Side-chain replacements in a minibinder against a TlpA family reductase

The target, a TlpA family protein disulfide reductase from the Parcubacteria group: MRRESTITLIIFGVILLAGAWYTWYVTTLKYTEAPAVSPAVNALTVAEGERSFTDLSGNQLSLTSHAGKVLIVNSWASWSPDSTRELKTLALLAQKYANKGVFVIAINRAEPGIVAKRFLDTIGIAEDVQLVLDPSDHYYRSIGGYTMPETVFYGVSGEITHQQHGALSLEQMVAYTESALLVAP

The starting 70-residue minibinder: DEERKRLELESRLFMMATDQKQLDYLERLYREAKAAGASDEEIEEIREAIELSQKNLAEVMEDYREIAAQ

The two are predicted to dock like this:
Amino acid sequence: MRRESTITLIIFGVILLAGAWYTWYVTTLKYTEAPAVSPAVNALTVAEGERSFTDLSGNQLSLTSHAGKVLIVNSWASWSPDSTRELKTLALLAQKYANKGVFVIAINRAEPGIVAKRFLDTIGIAEDVQLVLDPSDHYYRSIGGYTMPETVFYGVSGEITHQQHGALSLEQMVAYTESALLVAP
Amino acid sequence: DEERKRLELESRLFMMATDQKQLDYLERLYREAKAAGASDEEIEEIREAIELSQKNLAEVMEDYREIAAQ
Repeated sequence: MRRESTITLIIFGVILLAGAWYTWYVTTLKYTEAPAVSPAVNALTVAEGERSFTDLSGNQLSLTSHAGKVLIVNSWASWSPDSTRELKTLALLAQKYANKGVFVIAINRAEPGIVAKRFLDTIGIAEDVQLVLDPSDHYYRSIGGYTMPETVFYGVSGEITHQQHGALSLEQMVAYTESALLVAP
Repeated sequence: DEERKRLELESRLFMMATDQKQLDYLERLYREAKAAGASDEEIEEIREAIELSQKNLAEVMEDYREIAAQ
């Protein structure tokens, strides 16, 4: 038996295994038939990319795991005076919409984790907002951020319903949240 | 077309200004942390954040130059 024939058989074996794995993978997803594949998750998926975010305890968090809910994603930095006011307003918003299909996430723009935690302890933020770190600064870059803060409202399908450059009042946040809740999937 | 280019250039100027504020803040933190005798781990985290901020600012500046050259 020639070496070339052995290599050819190995290559076919790899292709067959990859095909079998792909078939099993596709069939498994199709069989579970969670018709939860949202066509508008693309905006949120693009913003997140291949990177996960880290909560303050070091656990990884994915924005796309909240698909099917309204997401309010705020970008902040400790050097921005408006950030303190905005974070407190976000906490009030999160309380107002607790258990109503709305998640409020505040992403720190690539500051060291110890610095961000120290700042948050200083201002005393309520725990109703999901606080996460983005050490790569990927999210802020992906939304084309140029102000501090920036806030993006995502509908239940993951589409952007509003992006705010600069601070928002609670009344404005409620209005944009209600608009996002009204957008049908 | 030329109005679209102007808006894109203006956007990049705002991005550069915001990124410069972040870089200035991080550089100040670095000096303060060193003066306070912060741990090597904290100093290194700040240094890494400075490097990223410098890279981000440089990328926006290059985008600006590329758009301006169109």

The binder's first helix lies against target Trp79, Tyr146, Arg109 and Arg141, while its second meets the stretch from Pro112 to Arg118 and the loop bearing Ser136 and Asp137. All structures and binding effects here come from prediction, not laboratory testing.

Each design is built on and compared with the parent, the best design so far. In the paragraphs below, residues numbered up to 70 are the binder's, and higher numbers are the target's.

The first design changes Met15 to Val and Thr18 to Tyr. Both original residues touch Tyr146, and Thr18 also meets Trp79 and hydrogen-bonds to the Tyr146 backbone. With these replacements, predicted binding is greatly reduced. No reliable complex emerges. Tyrosine may be too large for threonine's place, though valine's shorter reach could also matter.

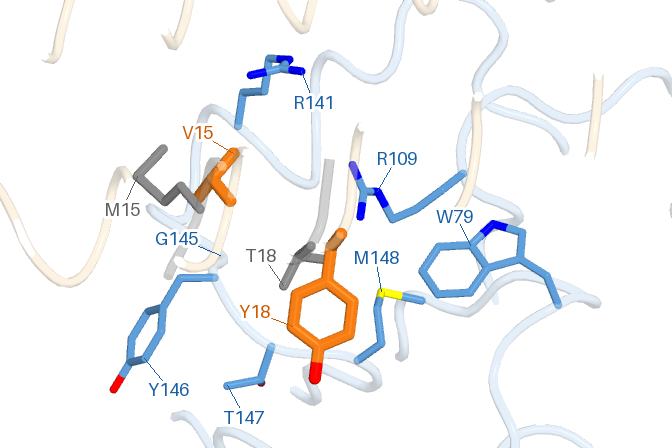
Thr18 to Tyr and Met15 to Val near target Trp79 and Tyr146, with old side chains gray, new ones orange and target residues blue. In every panel, a dashed line is a polar contact in that particular model; the description keeps to bonds found in a majority of the models.

Next come Glu42 to Arg and Asn56 to Gln. Glu42 touches Ile114 and forms a salt bridge with Arg118; Asn56 hydrogen-bonds to Asp137 and touches Arg141. In this variant, predicted recognition is far poorer. The binder's placement is uncertain, but repulsion between Arg42 and Arg118 is a plausible contributor.

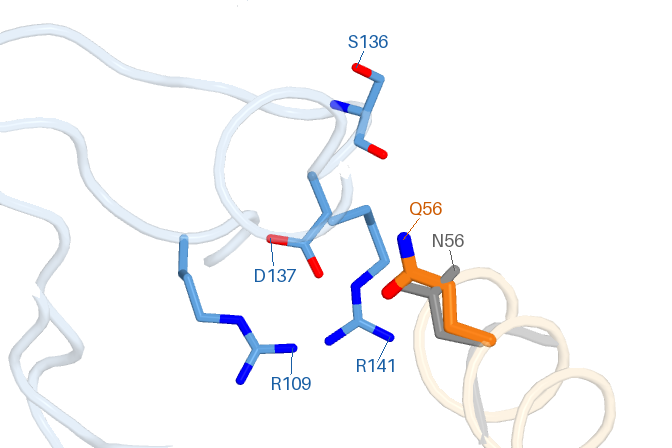
Asn56 to Gln near target Asp137 and Arg141, overlaid on the parent's pose.

Leu29 to Phe and Leu52 to Phe alter residues resting against Val115 and Ser136, respectively. Assuming the binder acquires both, the complex is expected to be much less stable. Phe29 additionally reaches Arg118, and Phe52 reaches Ala110 and Asp137. However, the Thr18 and Tyr25 hydrogen bonds and the Glu42 salt bridge disappear, suggesting that the rings disturb the wider fit.

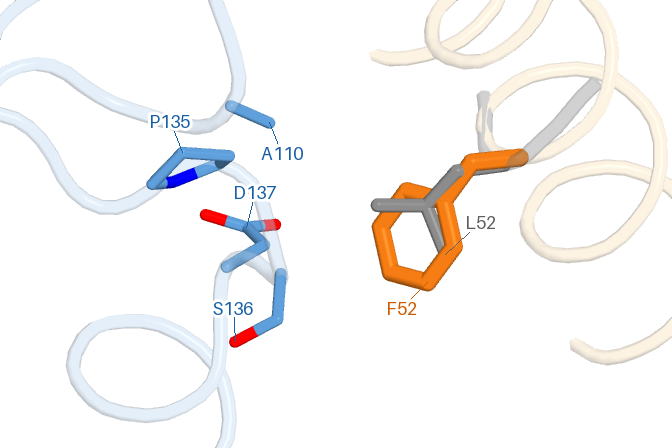
Leu52 to Phe beside target Ala110, Ser136 and Asp137.

Asp19 to Glu lengthens an acid that pairs with Arg109 and Arg141, while Ala49 to Gly removes a methyl group touching Pro112. With both applied, modelled binding falls sharply. Glu19 keeps Arg109 but loses Arg141 and approaches the like-charged Asp137, and Gly49 only grazes Pro112. Misplaced charge and lost packing could each contribute.

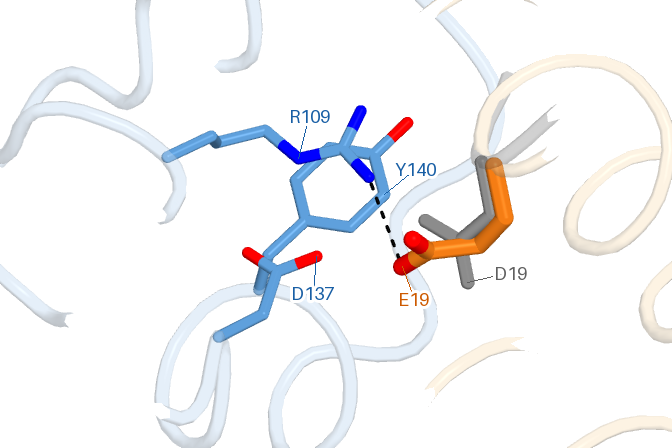
Asp19 to Glu near target Arg109 and Asp137.

Phe14 to Leu and Lys21 to Val change residues lying against Tyr146 and Trp79, respectively. Predicted recognition is essentially intact, and the parent stays. Both contacts persist, so a modest hydrocarbon surface seems sufficient at either position.

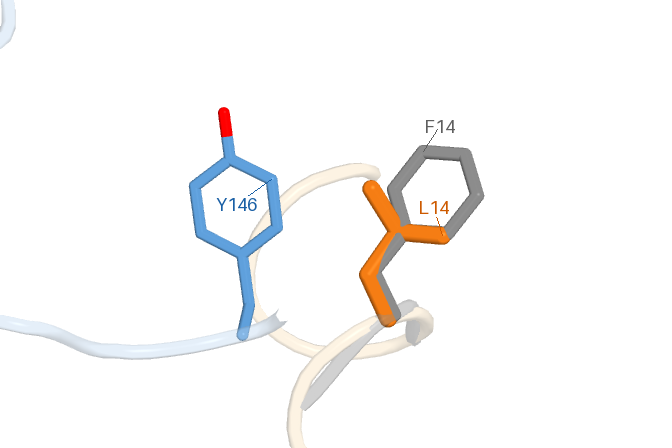
Phe14 to Leu beside target Tyr146.

Phe14 to Lys, at Tyr146, is paired with Glu42 to Asp, at Ile114 and Arg118. The complex is expected to be about as stable as before, and neither replacement is kept. Lys14 still touches Tyr146, probably through its methylene groups. Asp42 only brushes Ile114 and loses the salt bridge, which therefore appears dispensable.

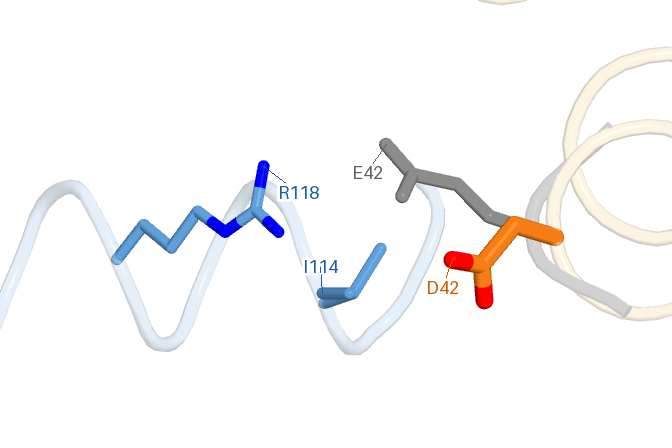
Glu42 to Asp near target Ile114 and Arg118.

The next design makes Gln22 to His and Tyr25 to Phe. Both original residues touch Trp79; Gln22 also hydrogen-bonds to it and the Arg109 backbone, and Tyr25 to Ser78. With these applied, predicted binding is enhanced, and this becomes the parent. His22 retains the Trp79 interactions, lies against Arg109 and bonds to the Ala110 backbone. Phe25 keeps Trp79 but gives up Ser78. Histidine's flat, polar ring may combine packing and bonding well, although neither replacement is tested alone.

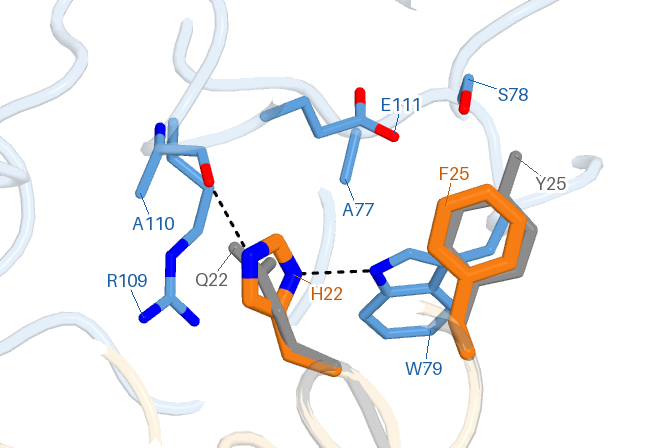
Gln22 to His and Tyr25 to Phe around target Ser78, Trp79, Arg109 and Ala110.

Leu26 to Tyr and Ala49 to Val both lie by Pro112, which Leu26 now skims and Ala49 touches. Modelled recognition is poorer. Val49 keeps Pro112, and Tyr26 meets it and hydrogen-bonds to Glu111. But the binder shifts, and His22 trades its Trp79 and Ala110 bonds for one to the Arg109 backbone, perhaps an unfavorable exchange.

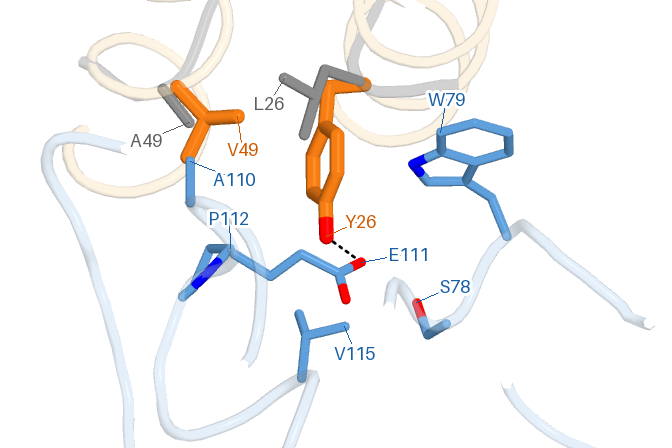
Leu26 to Tyr and Ala49 to Val near target Glu111 and Pro112.

Leu13 to Gln changes a residue without a steady target contact, and Glu42 to Arg changes the partner of Ile114 and Arg118. With both, the complex is expected to be far less stable. Arg42 still touches Ile114, but the binder moves, and Ile46 and Ala49 leave Pro112. Since aspartate lost the salt bridge harmlessly, repulsion from Arg118 is the likelier cause.

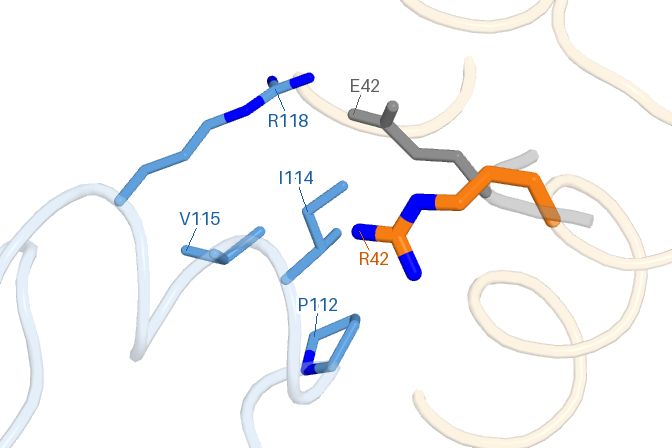
Glu42 to Arg near target Ile114 and Arg118.

Leu13 to Ile, away from the contacts, accompanies Leu52 to Phe, at Ser136. With these applied, predicted binding is greatly reduced. Ile13 makes no steady contact. Phe52 stays on Ser136, but the bonds from His22 to Ala110 and Asn56 to Asp137 vanish, possibly because the ring crowds this loop.

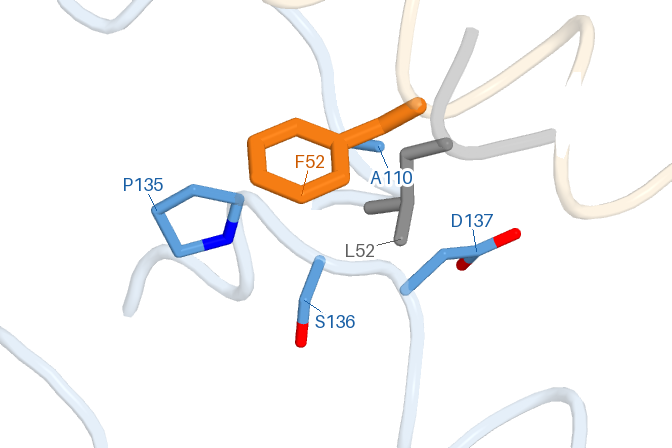
Leu52 to Phe beside target Ser136 and Asp137.

Ser11 to Ile and Phe14 to Lys both border Tyr146, which the serine scarcely reaches and the phenylalanine touches. Predicted recognition is better, and this becomes the parent. Both new side chains lie against Tyr146. Lys14 brought no gain alongside Asp42, so isoleucine's added nonpolar surface is the likelier source, though it is never tested alone.

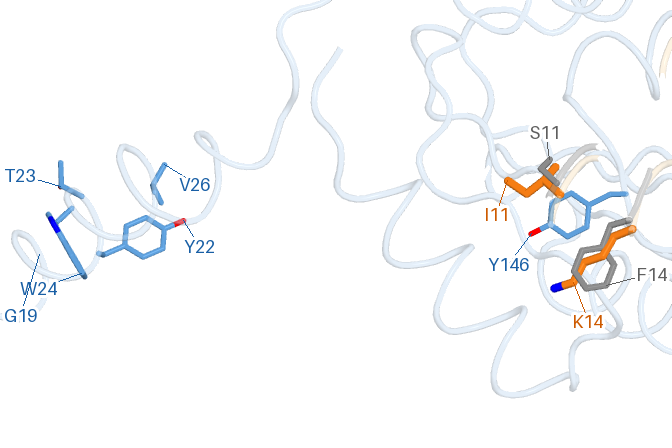
Ser11 to Ile and Phe14 to Lys near target Tyr146, with target Tyr22 and Trp24 also drawn.

His22 to Ile changes the residue engaging Trp79, Arg109 and Ala110, and Ile46 to Asp changes one resting on Pro112. Assuming both, the modelled complex is much less stable. It has no dependable arrangement. Isoleucine cannot make histidine's hydrogen bonds, and aspartate puts charge against a nonpolar ring; either could be responsible.

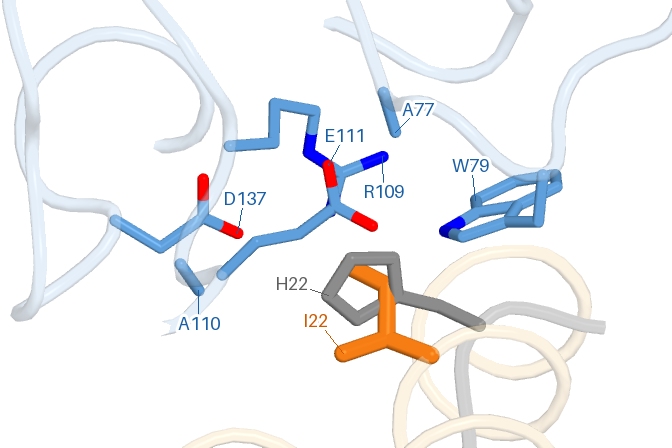
His22 to Ile among target Trp79, Arg109 and Ala110.

His22 to Val and Phe25 to Leu replace two rings lying against Trp79. With these applied, computed binding drops steeply. Both still touch Trp79, but the hydrogen bonds at position 22 are gone, Thr18 leaves Tyr146, and Asp19 nears Asp137. The polar group at 22 may help align the whole helix.

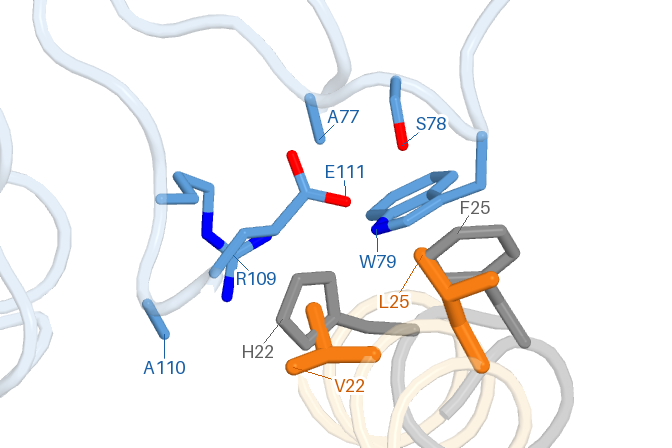
His22 to Val and Phe25 to Leu beside target Trp79.

Phe25 to Leu, at Trp79, now comes with Glu45 to Ser, which lightly borders Pro112, Gly113 and Ile114. Predicted recognition is poorer. Leu25 keeps Trp79, Ser45 remains peripheral, and His22 adds a bond to the Arg109 backbone. These contacts do not explain the decline.

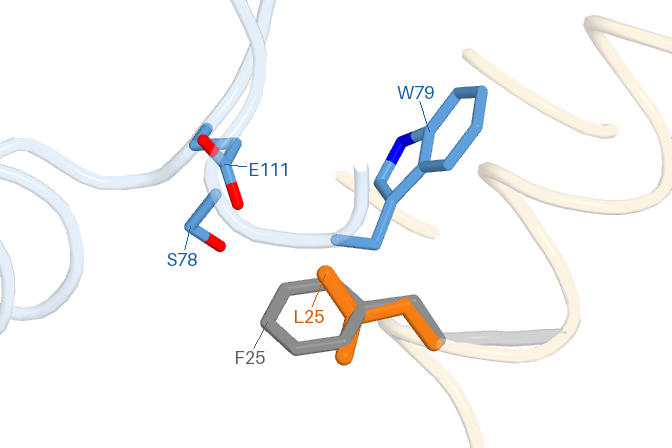
Phe25 to Leu near target Ser78 and Trp79.

Phe25 to Val and Ala49 to Leu alter contacts with Trp79 and Pro112, respectively. The complex is expected to be about as stable as before, so the parent remains. Val25 holds Trp79, and Leu49 spreads across Ala110, Glu111, Pro112 and Pro135. That added packing may offset the loss of Glu42's contacts and the Asn56 hydrogen bond.

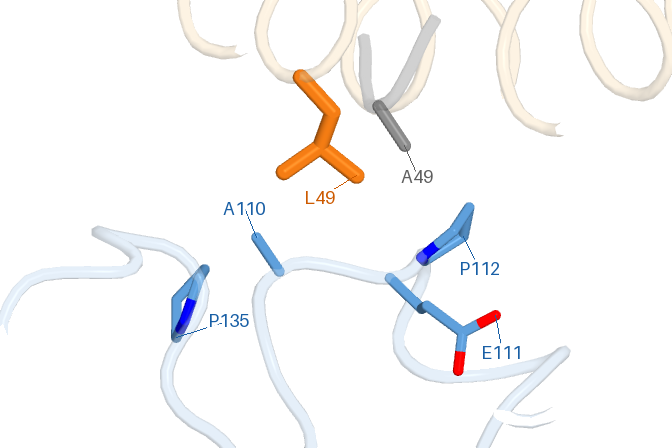
Ala49 to Leu against target Ala110, Glu111, Pro112 and Pro135.

Glu45 to Leu, at the fringe of Pro112 to Ile114, is combined with Leu52 to Phe, at Ser136. With both applied, predicted binding is greatly reduced. Leu45 only grazes Pro112. Phe52 keeps Ser136, but Asn56 loses its Asp137 bond and Thr18 its packing with Tyr146. Every design containing Phe52 fares much worse, implicating its bulk.

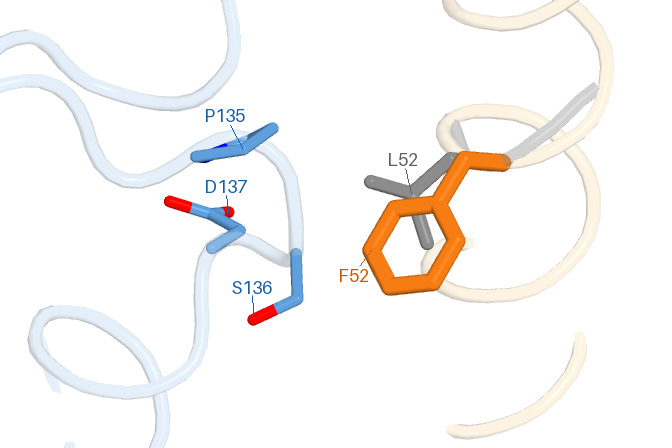
Leu52 to Phe near target Pro135, Ser136 and Asp137.

The best design carries Ser11 to Ile, Phe14 to Lys, Gln22 to His and Tyr25 to Phe. Its interface is confidently modelled, and its predicted binding is far better than the starting design's.

Its sequence is: DEERKRLELEIRLKMMATDQKHLDFLERLYREAKAAGASDEEIEEIREAIELSQKNLAEVMEDYREIAAQ

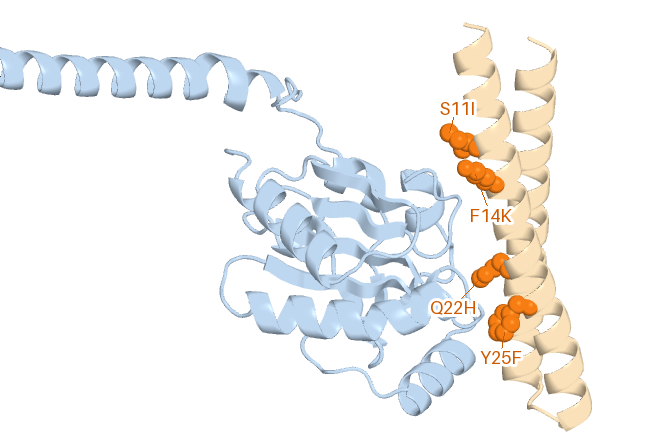
The final complex, with the target pale blue, the binder pale orange and side chains that differ from the start as orange spheres.

Although paired replacements leave individual contributions uncertain, the predictions favor covering the target's two aromatic residues. Around Tyr146, they favor Ile11, Met15 and a small, hydrogen-bonding Thr18, with latitude at 14. Around Trp79, they favor a polar His22 and Phe25, though valine can be tolerated at 21 or 25. A short acid at 19 suits Arg109 and Arg141.

On the second helix, the predictions favor nonpolar residues at 46 and 49 against Pro112, an acid at 42, leucine at 52 and asparagine at 56. They argue against arginine facing Arg118, an acid at 46, purely aliphatic residues at 22, and large rings at 18, 26, 29 or especially 52.